Substitutions in a nanobody against a Bacteroidota DUF2185 domain-containing protein

Target sequence: MNKKNFQEPLDTAVITTKYIVFGNSPILYVFHDEDGVWQFHGPEENINEDDAAIIRLDEMIKIDDSILSVSDLPVGWQAMRKDIYSDWRIVSPY

Starting nanobody, numbered sequentially along the chain: QVQLVESGGGLVQAGGSLRLSCAASGSIADMIRLGWYRQAPGKQRELVAAIVFGYLTYYADSVKGRFTLSRDNAKNTVYLQMNSLKPEDTAVYYCNVRDGTDYWGQGTQVTVSS

Computed backbone of the complex, before any changes:
């Protein structure tokens, strides 16, 4: 099956964490929130504004291109996985 | 596969300076992340400094204003300039580069005497 792609331009701003950008945290949670913003989080709990990082979508894909497989996640939905070797589990807001 | 060799470590008195070098066997120009970690005896390895995507920078609070990460893409070399060294900076320092895979050097010892 061919790789899916995000609808957004590659220079779209996305929200992630400093633990993913500078550290070695895996991407375990993907959110396509109500405002159309994409967020990518690791296993860390209680993320606050000081832990956040904003990067481009193409930069996020360079960190871990497995997020392409959930690039069709509808607005308001989320995806999660136990570890980077697990399949994504899709979670509807409804 | 990229091989990394750190150099420039040694024994220095508190308040002194050292410049660490990390020579890479291949190009570092397109690496996602370049950085330095350190591990003191009995402690977990900690991130000291990093540059990501060529522009996003990180420095641990304990080294801000004293340490400067830099690179020379033409020489495939990453540097860590360490000024105003303290005994607490004593550790093995490891170079790290990432292109999707993390590559690590063997480390260089820095010892800061009081």
């Amino acid at each position: 099956m061919n790789k899916k792609n995000f609808q957004e331009p590659l220079d779209t701003a996305v929200i992630t964490t400093k633990y993913i950008v500078f550290g070695n945290s895996p991407i375990l949670y993907v959110f396509h929130d109500e405002d159309g913003v994409w967020q990518f989080h690791g296993p860390e709990e209680n993320i606050n504004e000081d832990d956040a990082a904003i990067i481009r979508l193409d930069e996020m894909i360079k960190i871990d291109d497995s997020i392409l497989s959930v690039s069709d996640l509808p607005v308001g939905w989320q995806a999660m996985r136990k570890d980077i070797y697990s399949d994504w589990r899709i979670v509807s807001p409804y | 596969q990229v091989q990394l060799v750190e150099s420039g470590g040694g024994l220095v008195q508190a308040g002194g300076s050292l410049r660490l070098s990390c020579a890479a066997s291949g190009s570092i120009a397109d690496m996602i992340r370049l950085g330095w970690y350190r591990q003191a005896p009995g402690k977990q390895r900690e991130l000291v400094a990093a540059i990501v995507f060529g522009y996003l920078t990180y420095y641990a609070d304990s080294v801000k204003g004293r340490f400067t990460l830099s690179r020379d893409n033409a020489k495939n070399t990453v540097y860590l300039q360490m000024n105003s060294l303290k005994p607490e900076d004593t550790a093995v320092y490891y170079c790290n580069v990432r292109d999707g895979t993390d590559y690590w050097g063997q480390g260089t010892q820095v010892t800061v005497s009081s």

Nothing here has been measured: every structure and outcome is a computed prediction.

With L56D and D102Y applied, predicted binding is greatly reduced. In the starting design, CDR2 Leu56 rests against target Phe22, and CDR3 Asp102 grazes target Asn24. The variant cannot be placed reliably. A carboxylate probably suits the phenyl ring poorly, though either substitution could be responsible.

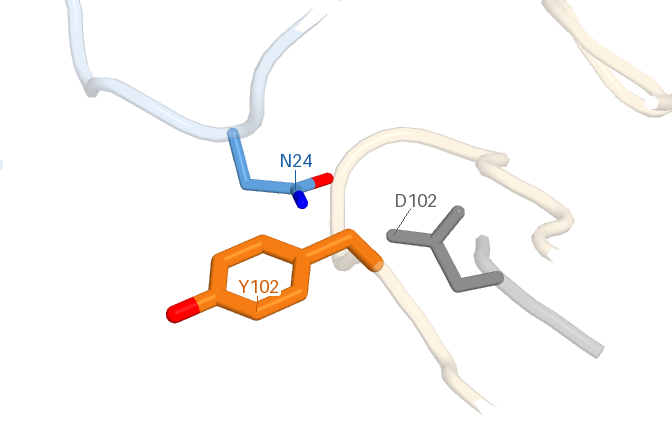
D102Y beside target Asn24, with the old side chain gray, the new one orange and target residues blue. Only one of the repeated predictions is pictured each time, with dashes for its possible hydrogen bonds; the text goes by what most predictions agree on, which may be fewer bonds.

The L56F, T57W, R98H variant, modelled with the target, is seemingly a much weaker binder, with no settled position. Leu56 and the lightly touching Thr57 both face target Phe22, so two larger rings may crowd it. CDR3 Arg98, which skims target Gly23, Asn24 and Ile63, changes too, leaving the cause open.

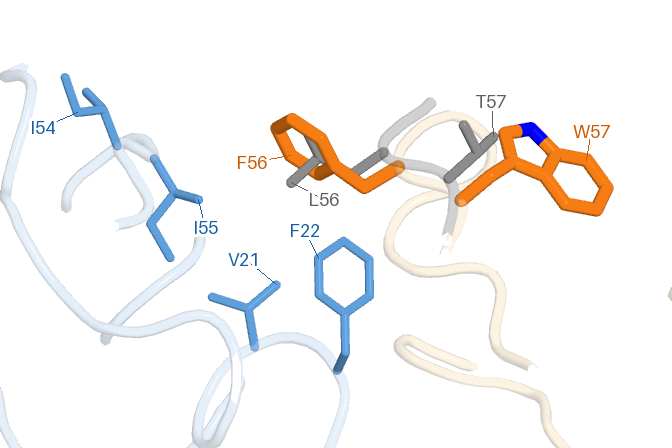
L56F and T57W near target Val21, Phe22, Ile54 and Ile55.

F53I is predicted to leave the nanobody far less able to bind. CDR2 Phe53 lies against Glu59, Lys62 and Ile63 on a target helix, and the variant's placement is uncertain. Isoleucine is also hydrophobic, so its shorter reach or its branch near the backbone may be the problem.

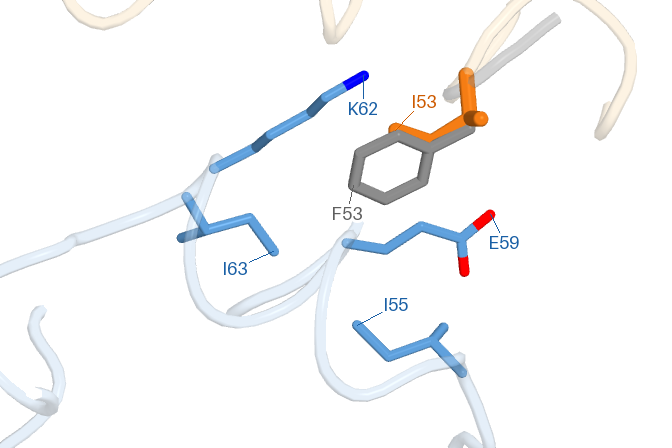
F53I overlaid on the parent's pose, with target Ile55, Glu59, Lys62 and Ile63.

Computationally, the binder carrying R33N and R98H compares unfavorably with the parent. CDR1 Arg33 lies against target Phe22 and hydrogen-bonds to target Asn24 and the backbone of Phe22 and Gly23. Asparagine may be too short to reproduce this, but no dependable complex emerges, and His98 could contribute.

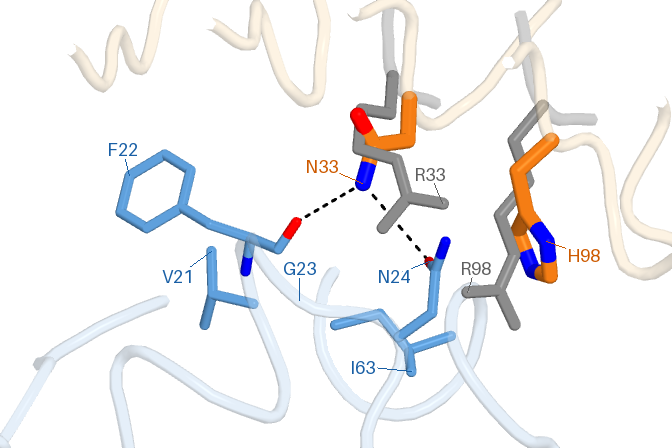
R33N and R98H with target Val21 through Asn24 and Ile63.

With I32S applied, binding is expected to fall. CDR1 Ile32 only brushes target Lys62, which hardly explains why the complex becomes uncertain. Its hydrophobic bulk may support the loop's shape.

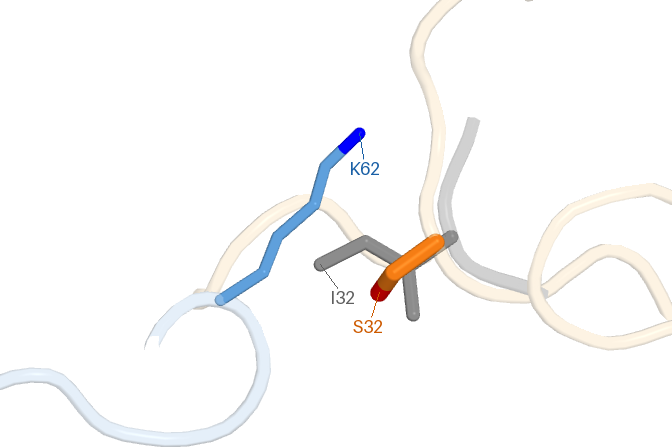
I32S beside target Lys62.

The modelled L56T variant appears to be a much weaker binder and finds no convincing orientation. This isolates position 56: threonine, shorter and partly polar, probably cannot cover target Phe22 as leucine does.

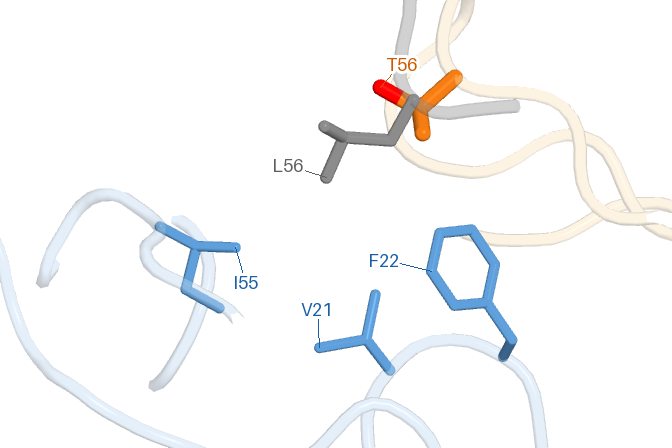
L56T near target Val21, Phe22 and Ile55.

L56F with R98L is predicted to leave the nanobody far less able to bind. No trustworthy contacts replace those of Leu56 with target Phe22, or the marginal ones of Arg98. Both Phe56 variants fare badly, suggesting that leucine's shape matters, but both also change position 98.

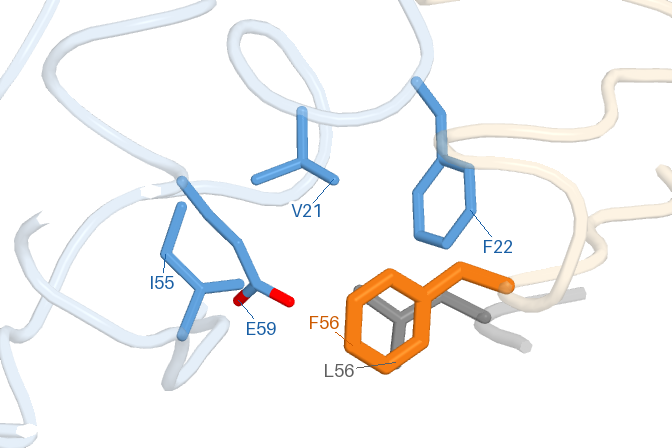
L56F near target Val21, Phe22, Ile55 and Glu59.

Computationally, the binder carrying I32Q, R33L and F53W compares very unfavorably with the parent, and its placement is unresolved. Gln32 makes a hydrophobic position polar, Leu33 lacks arginine's side-chain hydrogen bonds, and Trp53 may be too bulky for the target helix. Their effects cannot be separated.

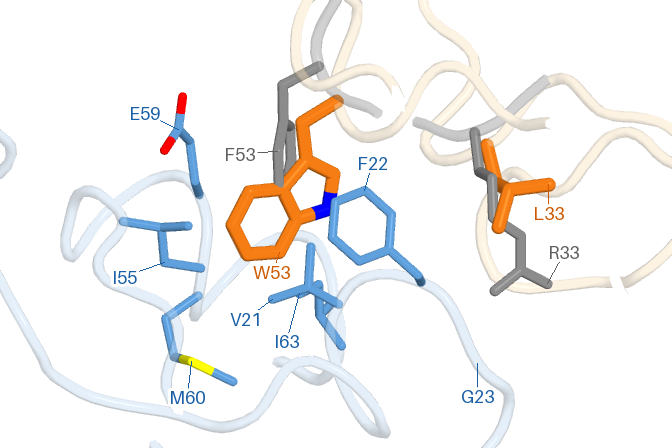
F53W and R33L overlaid on the parent's pose, with target residues including Phe22, Gly23, Glu59 and Ile63.

With F53L and D102R applied, predicted binding is enhanced, and this variant becomes the parent. Leu53 keeps phenylalanine's contacts with target Glu59 and Lys62, while binder Val52 takes up target Ile63. Unlike isoleucine, leucine branches at the same carbon as phenylalanine, which may explain its fit. Where Asp102 only grazed target Asn24, Arg102 lies against it and hydrogen-bonds to its side chain and backbone. Binder Tyr37 and Asn96 also gain bonds to Asn24. Neither substitution can be credited alone.

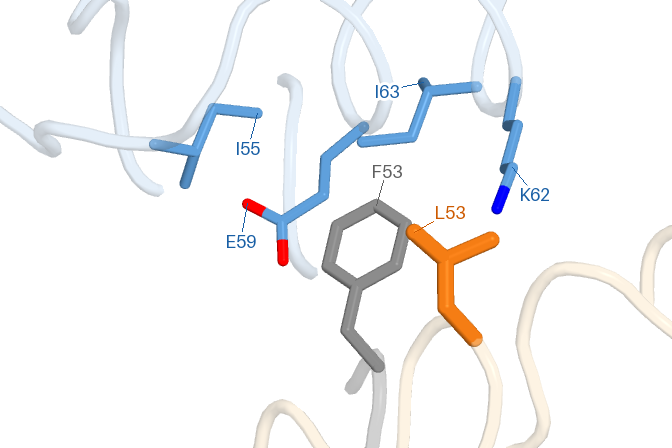
F53L with target Ile55, Glu59, Lys62 and Ile63.

The T57S, Y58P, R98M variant models as a much weaker binder, without a reliable complex. Beside the conservative change at 57, proline removes the CDR2 Tyr58 ring from target Phe22 and may distort the backbone. Methionine cannot make the hydrogen bond that Arg98 now donates to the backbone of target Ile63.

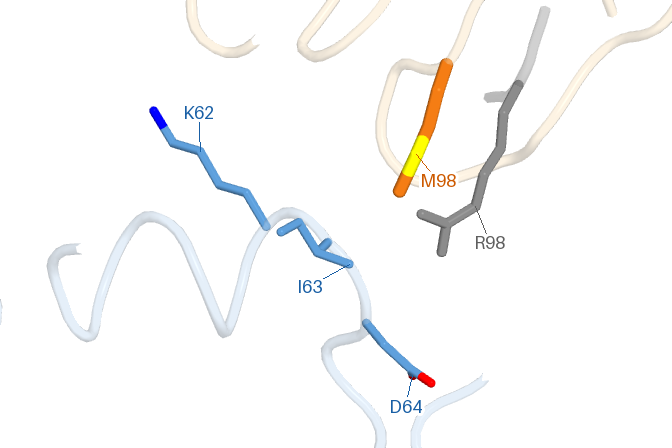
R98M near target Lys62, Ile63 and Asp64.

R33S, A50F and N96S together are expected to leave the nanobody far less able to bind. CDR2 Ala50 sits against target Phe22, where a ring may not fit. The serines shorten Arg33, bonded to the target backbone, and CDR3 Asn96, bonded to target Asn24. With the complex uncertain, no single cause is established.

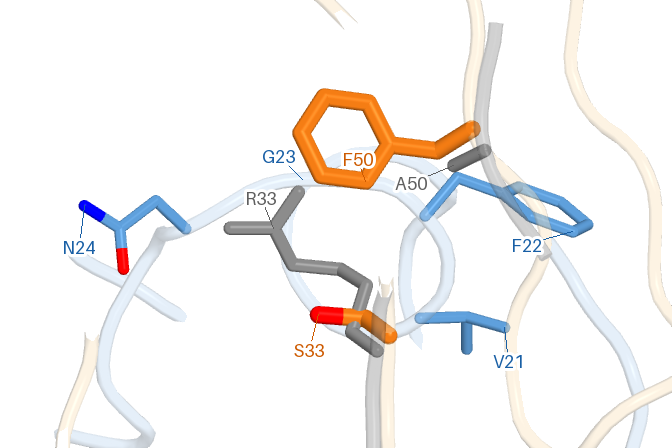
R33S and A50F with target Val21 through Asn24.

Computationally, the binder carrying V52K, Y58D and R102T falls far behind the parent and has no clear binding position. CDR2 Val52 covers target Val21, Phe22 and Ile63, and Tyr58 also meets Phe22, so charges here are probably costly to bury. Thr102 also replaces an arginine bonded to target Asn24.

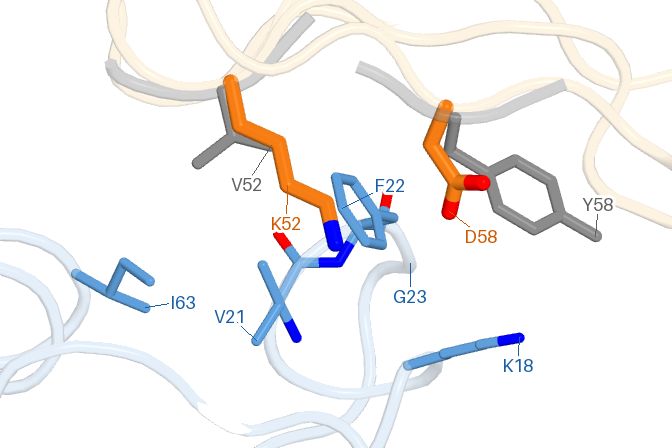
V52K and Y58D overlaid on the parent's pose, with target residues including Val21, Phe22 and Ile63.

With R33N, Y55F and Y58S applied, expected binding drops sharply and the placement becomes doubtful. CDR2 Tyr55 hydrogen-bonds to target Arg56 and Glu59, which phenylalanine's ring cannot do. Ser58 removes a ring from target Phe22, and Asn33 shortens the side chain reaching the target backbone. Any of these could contribute.

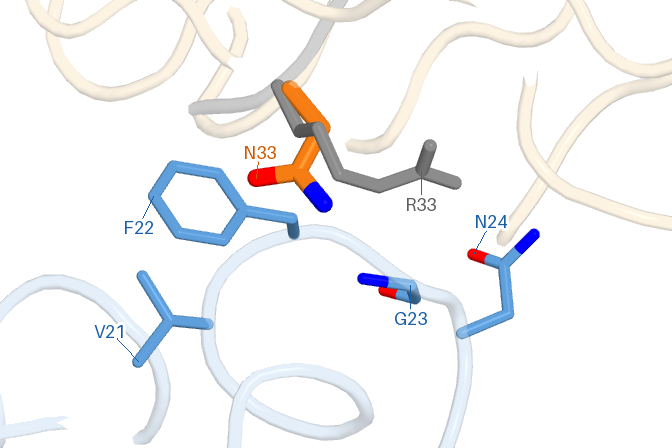
R33N overlaid on the parent's pose, with target Val21 through Asn24.

The A50S, R98H variant, modelled with the target, is seemingly a weaker binder. Ser50 turns alanine's nonpolar contact into a hydrogen bond to the backbone of target Phe22, but binder Arg33 loses its own bond there, so the two may compete. His98 gives up arginine's bond to the target Ile63 backbone and only skims target Asn24.

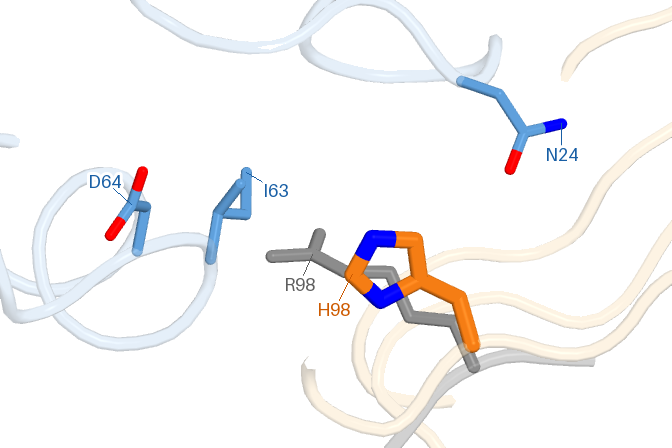
R98H near target Asn24, Ile63 and Asp64.

R33T, A50R and N96L are predicted to leave the nanobody far less able to bind, and no credible complex forms. Arg50 may overfill the space alanine occupies beside target Phe22. Thr33 lacks arginine's reach, and Leu96 cannot keep asparagine's hydrogen bond to target Asn24.

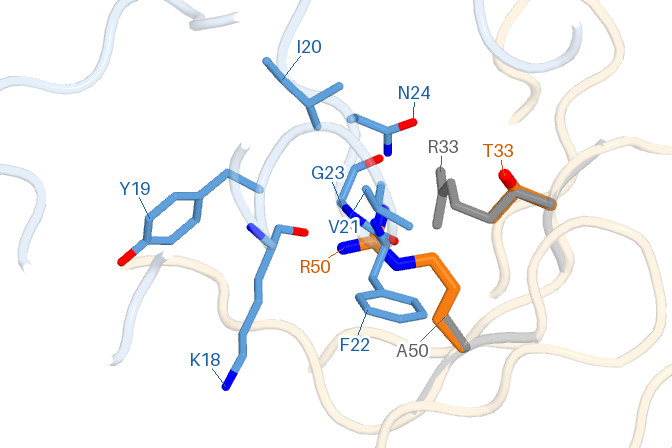
R33T and A50R overlaid on the parent's pose, with target Lys18 through Asn24.

Computationally, the binder carrying R33S, A50S and R98H compares favorably with the parent and replaces it. Only Ser33 distinguishes it from the weaker A50S, R98H variant, so serine helps in this background. The contacts do not explain the gain. Ser33 and His98 lose the arginines' backbone bonds and touch nothing consistently, while Ser50 only brushes target Phe22. Binder Asn96 loses its bond to target Asn24, and Arg102 moves its backbone bond from target Asn24 to Gly23. Removing Arg33 may relieve crowding.

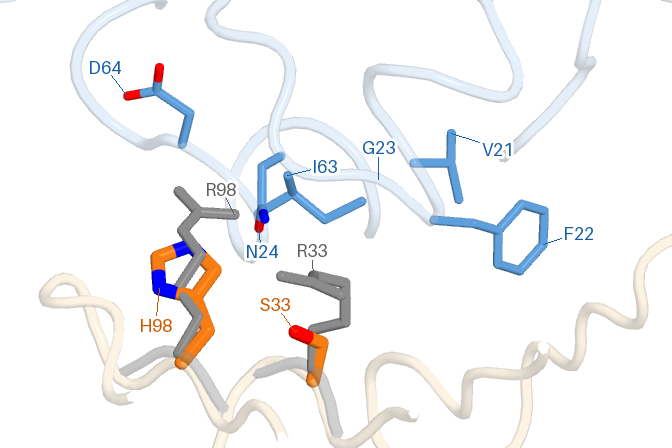
R33S and R98H with target Val21 through Asn24, Ile63 and Asp64.

With R102D applied, predicted binding is enhanced, and the restored aspartate is kept. Asp102 retains a hydrogen bond to target Asn24 but gives up arginine's close contact with it and the bond to the target Gly23 backbone. Binder Ser33 and Asn96 now also bond to Asn24, and His98 settles against it. The shorter side chain probably lets these neighbors gather around the amide. The earlier gain that included Arg102 came with Leu53 and different neighbors, so it does not establish a preference for arginine.

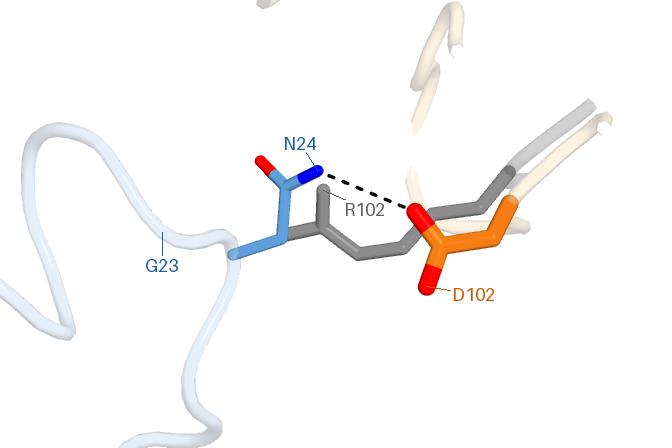
R102D with target Gly23 and Asn24.

This last variant is the best overall, with a confidently modelled interface and far better predicted binding than the starting design. It carries R33S, A50S, F53L and R98H.

Final sequence: QVQLVESGGGLVQAGGSLRLSCAASGSIADMISLGWYRQAPGKQRELVASIVLGYLTYYADSVKGRFTLSRDNAKNTVYLQMNSLKPEDTAVYYCNVHDGTDYWGQGTQVTVSS

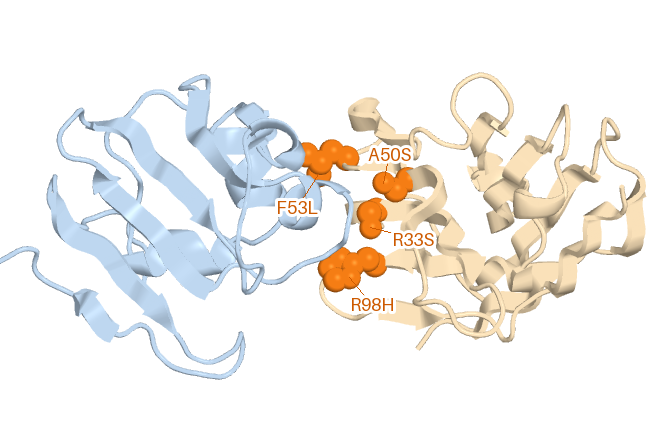
The final complex, with the target pale blue, the binder pale orange and side chains that differ from the start as orange spheres.

The predictions favor a binder that encloses target Phe22 with framework Leu47 and CDR2 Val52, Leu56 and Tyr58, while a small Ser50 bonds to its backbone. Leu56 is the best supported, since threonine alone is very costly there. Charges at 52, 56 or 58 and bulk at 50 appear only in much weaker variants, although always alongside other substitutions.

Along the target helix, the models favor hydrophobic Ile32 and Val52 against Ile63, Leu53 against Glu59 and Lys62, and Tyr55 hydrogen-bonded to Glu59. Serine at 32 and isoleucine at 53 are best avoided. Around target Asn24, they favor a compact polar group of binder Ser33, Asn96, His98 and Asp102 over long arginines. That preference depends on the combination, since Ser50 and His98 are predicted to weaken binding while Arg33 remains.